# Mutating a nanobody against a Campylobacter DUF6984 protein

The target is a DUF6984 family protein from Campylobacter, possibly just one domain of it.

Target sequence: MRKIRPITTDELRLLNQILKNVYQLRKDRFFYVYEVVTLNDGGMGSFCFYYNNGVDPGKLEDKVYAIGEIEFFDIDNVGCLATLYAYNDNRVAELDIWKYDFSQLKQIPKYF

Its binding site combined strand residues (E69, T83, Y85, E94, D96, W98) with surrounding loops that included R2, N40, L60, V64, Y100 and F102. The binder was a 112-residue nanobody.

Starting binder: EVQLVESGGGLVQAGGSLRLSCVASGITLIGNRLAWYRQPPGNERDWVATIKDGGTNYADSVKGRFTVSRDNAKNTLYLQMNSLEPEDTATYYCWDREYYIWGQGTLVTVSS

Structure prediction before any mutation:
């Protein structure tokens, strides 16, 4: 069973940078919590948000929609794409990180 | 309706081979990041392999034994599993990252 943990400062910075871009294009408000679960994606750093009011992360029937994305470079100069997903009620569901060579993520950038 | 359907699982002796298929309907797999995951009995879902275009990556535990591939004409993702071990016993799931959709899974049991 994957462990529920606090979102890290680095992860929160990435989330907020994506949301900043989202709010330039949309008037909707998106909501999130500070508890997350790391997704096993080969170490690329993806995680989902844990809502303890009966929402089970990873339920196959829950639909999520991409709401925004940002590209960045890892410290080994490999490109990454971070995509933010939300449920139809605007709760943030998951932040996916795809490192383009599929290697493990080394560091989320301190500055965007 | 959008769905992914896995098939090809079954009971096989250690050292044997199986090929799993994942057929998509309602969406195209072309250009998508696709993955195989597996869930051993009583355990968490573990990443197995990822493919996007010609790029692939594998979990260390399956490197050299498993091969992920795609047939765009058939809209199908494959997992060729060779030299199977009892530790490979799991339900295998295909996953399309772009549409954030999972299949229902196919059970592989490897007997000693």
């Amino acid at each position: 069973m994957r462990k529920i943990r606090p979102i890290t400062t680095d992860e929160l910075r990435l989330l907020n940078q994506i949301l900043k871009n989202v709010y330039q294009l949309r008037k909707d408000r998106f909501f999130y919590v500070y508890e997350v679960v790391t997704l096993n994606d080969g170490g690329m750093g993806s995680f989902c948000f844990y809502y303890n009011n009966g929402v089970d992360p990873g339920k196959l029937e829950d639909k999520v929609y991409a709401i925004g994305e940002i590209e960045f470079f890892d410290i080994d100069n490999v490109g990454c794409l971070a995509t933010l997903y939300a449920y139809n009620d605007n709760r943030v569901a998951e932040l996916d990180i795809w490192k383009y060579d599929f290697s493990q993520l080394k560091q989320i950038p301190k500055y965007f | 309706e959008v769905q992914l359907v896995e098939s090809g699982g079954g009971l096989v002796q250690a050292g044997g081979s199986l090929r799993l298929s994942c057929v998509a309907s309602g969406i195209t797999l072309i250009g998508n990041r696709l993955a195989w995951y597996r869930q051993p009995p009583g355990n968490e879902r573990d990443w197995v392999a990822t493919i996007k275009d010609g790029g692939t990556n594998y979990a260390d535990s399956v490197k050299g034994r498993f091969t992920v591939s795609r047939d765009n004409a058939k809209n199908t993702l494959y997992l060729q599993m060779n030299s199977l071990e009892p530790e490979d016993t799991a339900t295998y799931y295909c996953w399309d990252r772009e549409y954030y959709i999972w299949g229902q899974g196919t059970l592989v049991t490897v007997s000693s």

Every structure and outcome here was computed, and none was measured. A script chose the mutations, and each candidate was built on and compared with the current lead, the best design up to that point. Numbering is sequential along each chain, with no antibody scheme applied.

## G to R at position 55, N to G at 57

In the binder's CDR2 loop, G55 grazed the target's F102, while N57 lay against that residue and hydrogen-bonded to its backbone. The predicted call on the pair was better, making this the current lead.

R55 brushed the target's W98, Y100 and F102, and G57 only skimmed F102. In the binder's framework, D46 gained a hydrogen bond to the target's N40 as Y37 lost one. These contacts did not clearly explain the gain.

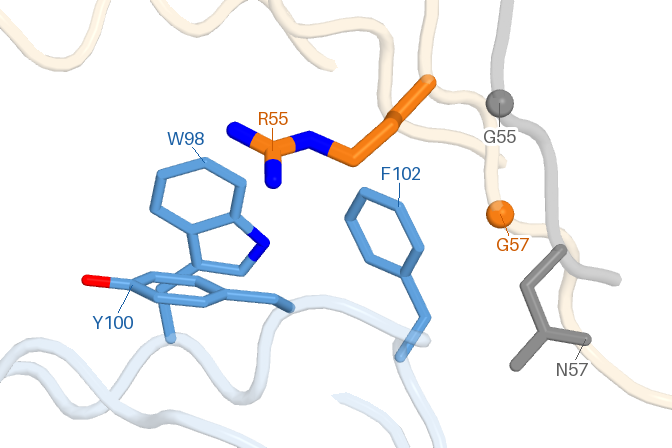
G to R at 55 and N to G at 57 near the target's W98, Y100 and F102, with old side chains gray, new ones orange and target residues blue. In every panel, a dashed line is a polar contact in that particular model; the description keeps to bonds found in a majority of the models.

## R to G at position 55

This mutation removed the arginine's light contacts with three target aromatics. The binder with glycine was predicted to roughly match the current lead, which stayed.

G55 reached only the target's F102, faintly. Since this candidate differed from the start only at 57, that glycine probably supplied much of the earlier gain, perhaps by letting the backbone relax.

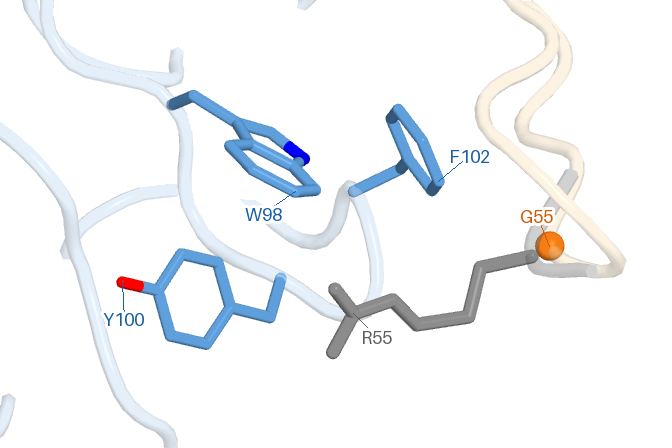
R to G at 55, with the target's W98, Y100 and F102.

## T to E at position 50, R to L at 97

T50 in CDR2 rested on the target's F102, and R97 in CDR3 now hydrogen-bonded to the target's T83 and Y85. The modelled verdict was an impaired binder.

E50 still met F102, but L97 merely grazed the target's Y85 and D96. Leucine's side chain cannot hydrogen-bond, and glutamate put a charge beside a nonpolar ring. Either could have been costly.

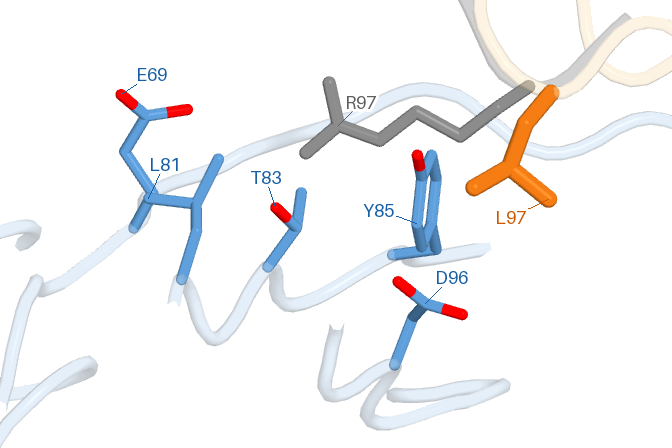
R to L at 97, with the target's E69, T83, Y85 and D96.

## T to I at position 56, G to I at 57, Y to W at 100

T56 and G57 lightly touched the target's F102. The binder's Y100, in CDR3, sat against the target's V64, Y85 and E94, hydrogen-bonding to E94. The prediction came out far worse.

No reliable binding arrangement emerged. All three side chains grew, so crowding was plausible, but no single mutation could be blamed.

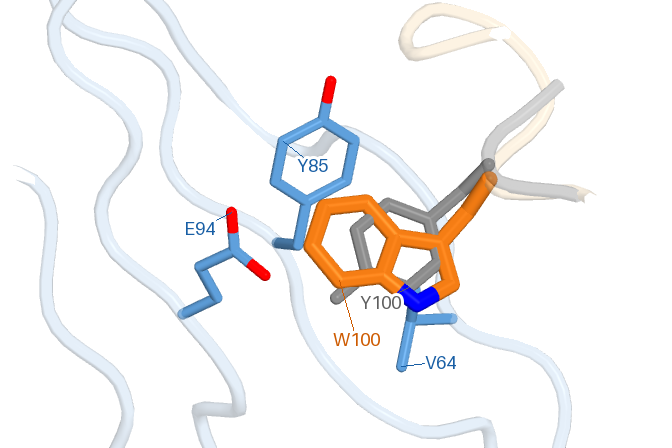
Y to W at 100, laid onto the earlier design's pose beside the target's V64, Y85 and E94.

## Y to K at position 100

Here the binder's Y100 alone changed, giving up the ring that met the target's V64, Y85 and E94. The lysine variant was expected to bind about as well as the current lead and did not replace it.

K100 lay along the target's L60 and V64 and formed a salt bridge with E94. Its hydrocarbon stem and charged tip apparently substituted for tyrosine's ring and hydroxyl.

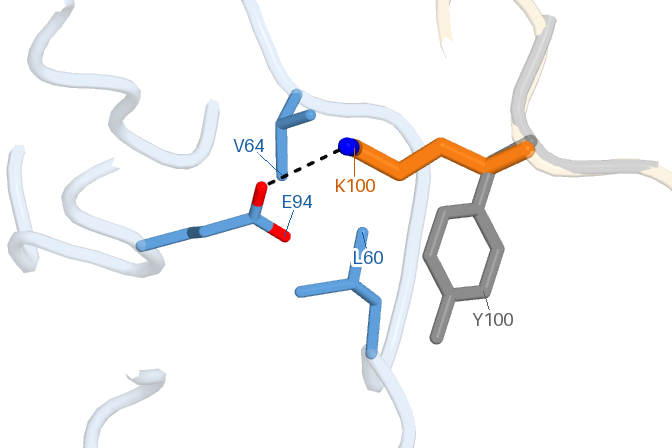
Y to K at 100 near the target's L60, V64 and E94, with the old binder laid onto the new pose.

## R to K at position 33, R to A at 55, Y to F at 100

R33 in CDR1 formed a salt bridge with the target's D96 and leaned on W98. R55 skimmed the target's aromatics, and the binder's Y100 hydrogen-bonded to the target's E94. The computed verdict was a severely impaired binder.

The complex could not be modelled with confidence. Lysine keeps the charge at 33 but lacks arginine's flat, multi-donor tip, which may have mattered, though it was not tested alone.

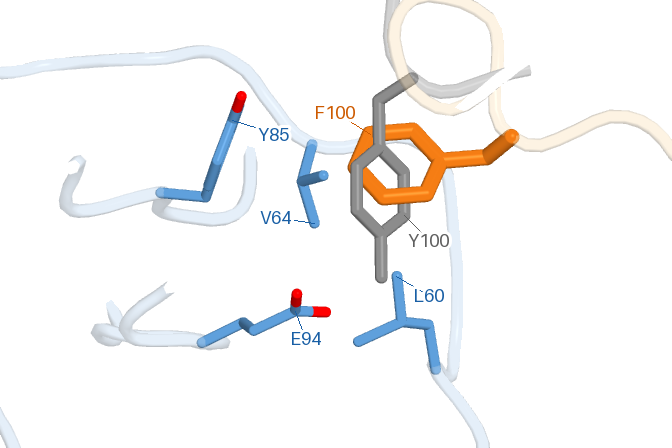
Y to F at 100, with the target's L60, V64, Y85 and E94.

## R to M at position 33, R to Y at 97, Y to L at 100

These binder residues had made polar contacts with the target's D96, its T83 and Y85, and its E94, respectively. The predicted call was far worse.

No dependable pose was found. Methionine cannot form a salt bridge, and disturbing three polar contacts together may have been too much.

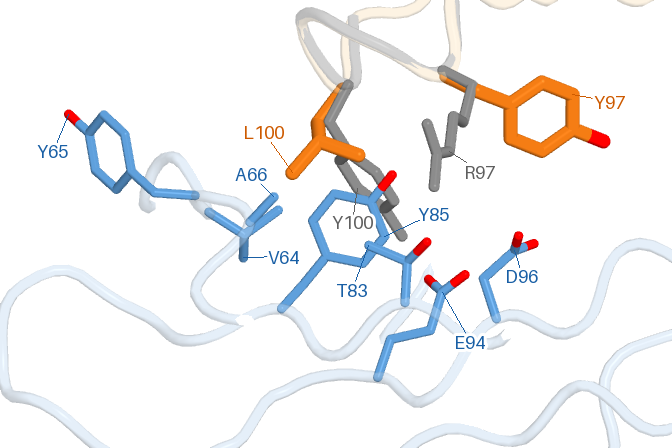
R to Y at 97 and Y to L at 100, laid onto the earlier design's pose near the target's V64, T83, Y85, E94 and D96.

## R to N at position 33, Y to G at 99

R33 engaged the target's D96 and W98, whereas Y99 in CDR3 had no lasting contact. This binder was predicted to underperform the current lead.

Neither new residue held on to the target, and the binder's Y100 stopped nestling against the target's E94. Short, neutral asparagine probably could not replace the salt bridge, although glycine may also have loosened CDR3.

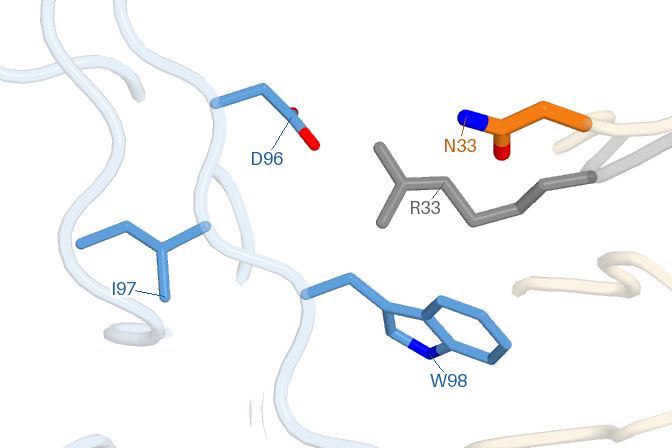
R to N at 33, with the target's D96, I97 and W98.

## Y to F at position 100

This mutation removed only the hydroxyl that bonded the binder's Y100 to the target's E94. The modelled verdict was a roughly equivalent binder, so the current lead stayed.

F100 settled against the target's L60, V64 and Y85. The hydrogen bond seemed dispensable, which shifted suspicion for the earlier triple containing F100 toward positions 33 and 55.

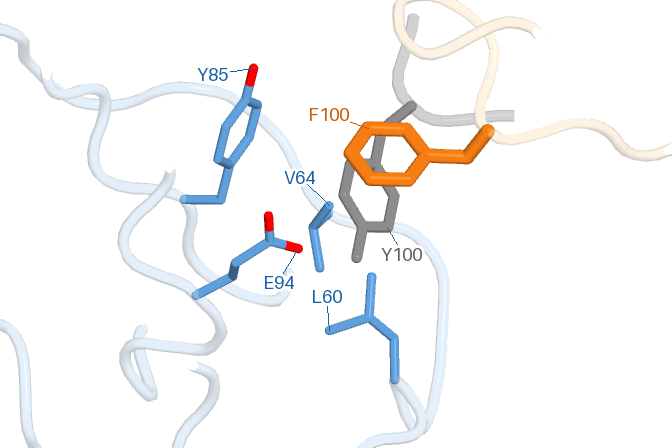
Y to F at 100 beside the target's L60, V64, Y85 and E94.

## R to I at position 55

R55 had glancing contacts with the target's W98, Y100 and F102. With isoleucine there, the predicted call was worse.

I55 pressed on F102 alone. The binder's R97 lost its backbone hydrogen bond to the target's Y85, but that also happened in tolerated variants. Since glycine was acceptable at 55, isoleucine's branched bulk was a likelier problem than the missing charge.

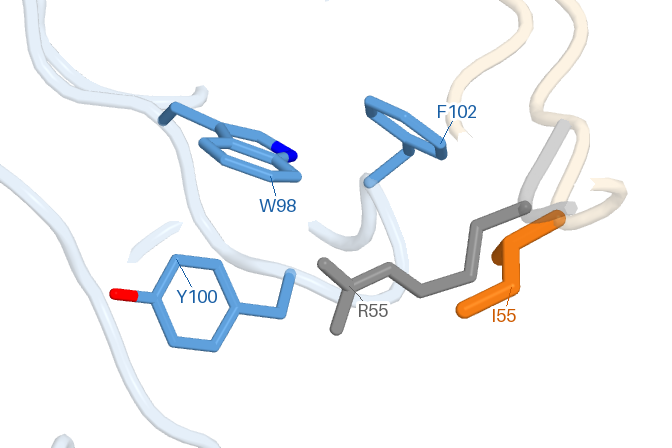
R to I at 55, with the target's W98, Y100 and F102.

## T to M at position 56, R to Y at 97

T56 grazed the target's F102, and R97 bonded to the target's T83 and Y85. The binder with both mutations was predicted to run about level with the current lead, and neither was kept.

M56 remained peripheral. Y97 kept the backbone bond to Y85 and rested on the target's D96, without the side-chain hydrogen bonds. A positive charge at 97 therefore looked optional.

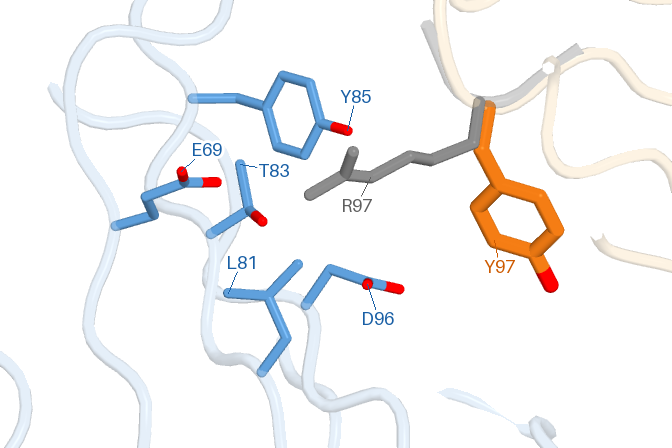
R to Y at 97, with the target's E69, T83, Y85 and D96.

## G to S at position 57, W to A at 95

G57 skimmed the target's F102, and W95 in CDR3 just reached the target's D96. The computed verdict was a much weaker binder.

The model gave no trustworthy complex, which such faint contacts did not explain. Tryptophan may have supported the binder's own structure, or position 57 may have needed glycine's flexibility.

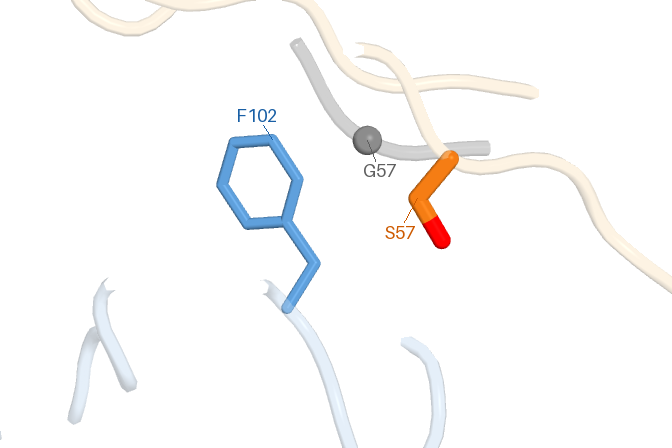
G to S at 57, with the target's F102.

## R to H at position 97

R97 lay against the target's T83, hydrogen-bonded to T83 and Y85, and also held Y85 through its own backbone. The predicted call for histidine was far better, and it became the current lead.

H97 kept all those contacts. Elsewhere, the binder's W47 gained contact with the target's M44, and R55 closed in on F102. Both also happened with the merely equivalent M56 and Y97 pair, so histidine's advantage may have come from preserving the hydrogen bonds with a compact, less flexible side chain.

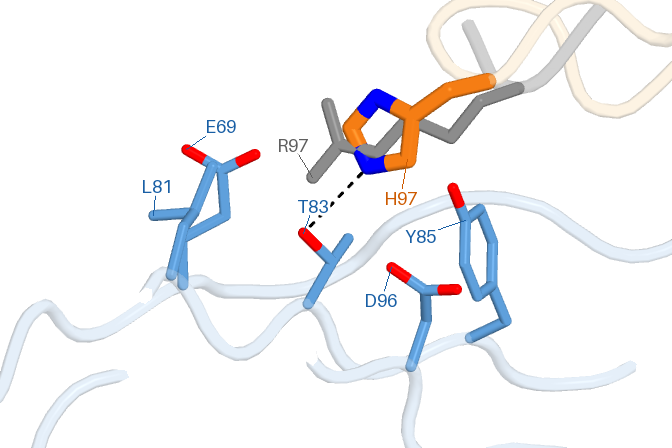
R to H at 97, with the target's E69, T83, Y85 and D96.

## T to I at position 50, T to R at 56, H to E at 97

T50 and T56 flanked the target's F102, the latter loosely, and H97 bonded to the target's T83 and Y85. This binder was predicted to fall far short of the current lead.

Its placement was unresolved. Glutamate near the target's acidic E69 and D96 could have been repelled, but the CDR2 mutations may have contributed.

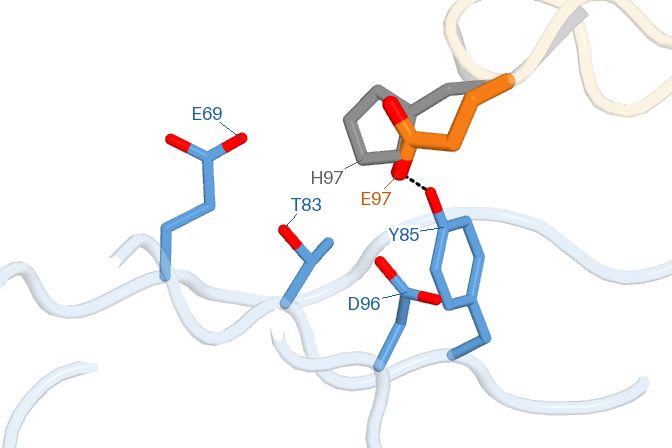
H to E at 97, with the target's E69, T83, Y85 and D96.

## R to Y at position 33, R to L at 55, Y to G at 100

R33 paired with the target's D96. R55 now lay firmly against the target's W98, Y100 and F102, bonding to that tyrosine's backbone. The binder's Y100 covered the target's L60, V64, Y85 and E94. The modelled verdict was a greatly impaired binder.

No convincing pose remained, plausibly because three separate footholds were altered at once.

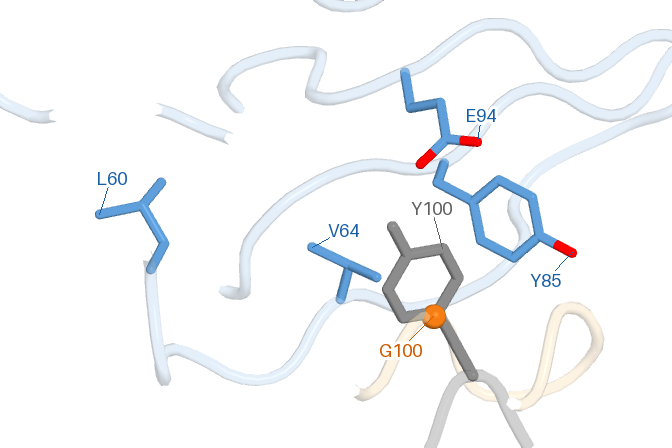
Y to G at 100, with the target's L60, V64, Y85 and E94.

## K to V at position 52, G to D at 54, E to N at 98

K52 in CDR2 rested on the target's W98, while G54 in CDR2 and E98 in CDR3 made no consistent contact. The predicted call was better, and all three mutations entered the current lead.

V52 still met W98, the binder's R55 lost contact with that ring, and D54 and N98 stayed clear. Valine may suit the ring, or removing E98 may have eased repulsion from the acidic strands. The contacts could not settle which mutation helped.

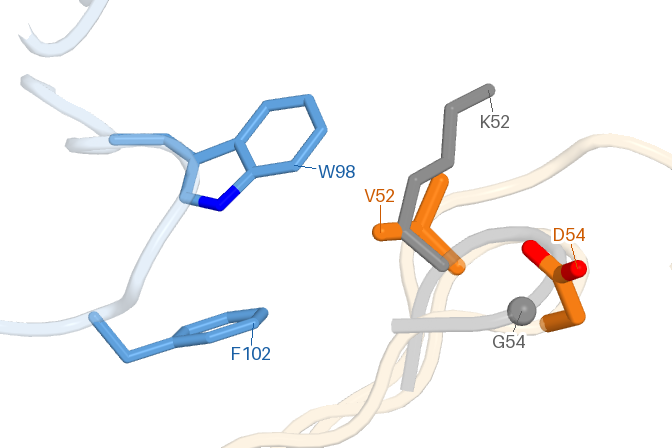
K to V at 52 and G to D at 54, with the target's W98 and F102.

## What this target wants from a binder

The best design carried V52, D54, R55, G57, H97 and N98. It had a confidently modelled interface and was predicted to bind far better than the start.

Final binder: EVQLVESGGGLVQAGGSLRLSCVASGITLIGNRLAWYRQPPGNERDWVATIVDDRTGYADSVKGRFTVSRDNAKNTLYLQMNSLEPEDTATYYCWDHNYYIWGQGTLVTVSS

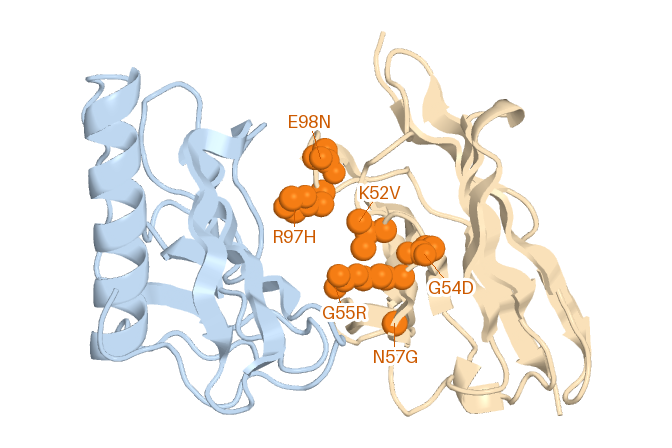
The final complex, with the target pale blue, the binder pale orange and side chains that differ from the start as orange spheres.

The predictions favored a compact hydrogen-bonding side chain at binder position 97, facing the target's T83 and Y85, where histidine gave the clearest single gain. They also favored arginine at 33, against the target's D96 and W98. Every candidate replacing it fared worse, though always with other mutations. Position 100 accepted tyrosine, phenylalanine or lysine, each offering nonpolar surface to the target's V64.

Around the target's W98 and F102, the favored CDR2 had threonine at 50, valine at 52, arginine at 55 and glycine at 57. The binder's framework residues E44, D46 and W47, never mutated, held the target's R2 and the loop around N40.

The predictions argued against isoleucine at 55. Less certainly, because these mutations came in combinations, they discouraged leucine or glutamate at 97, changing T50, adding a side chain at 57 and trimming the binder's W95.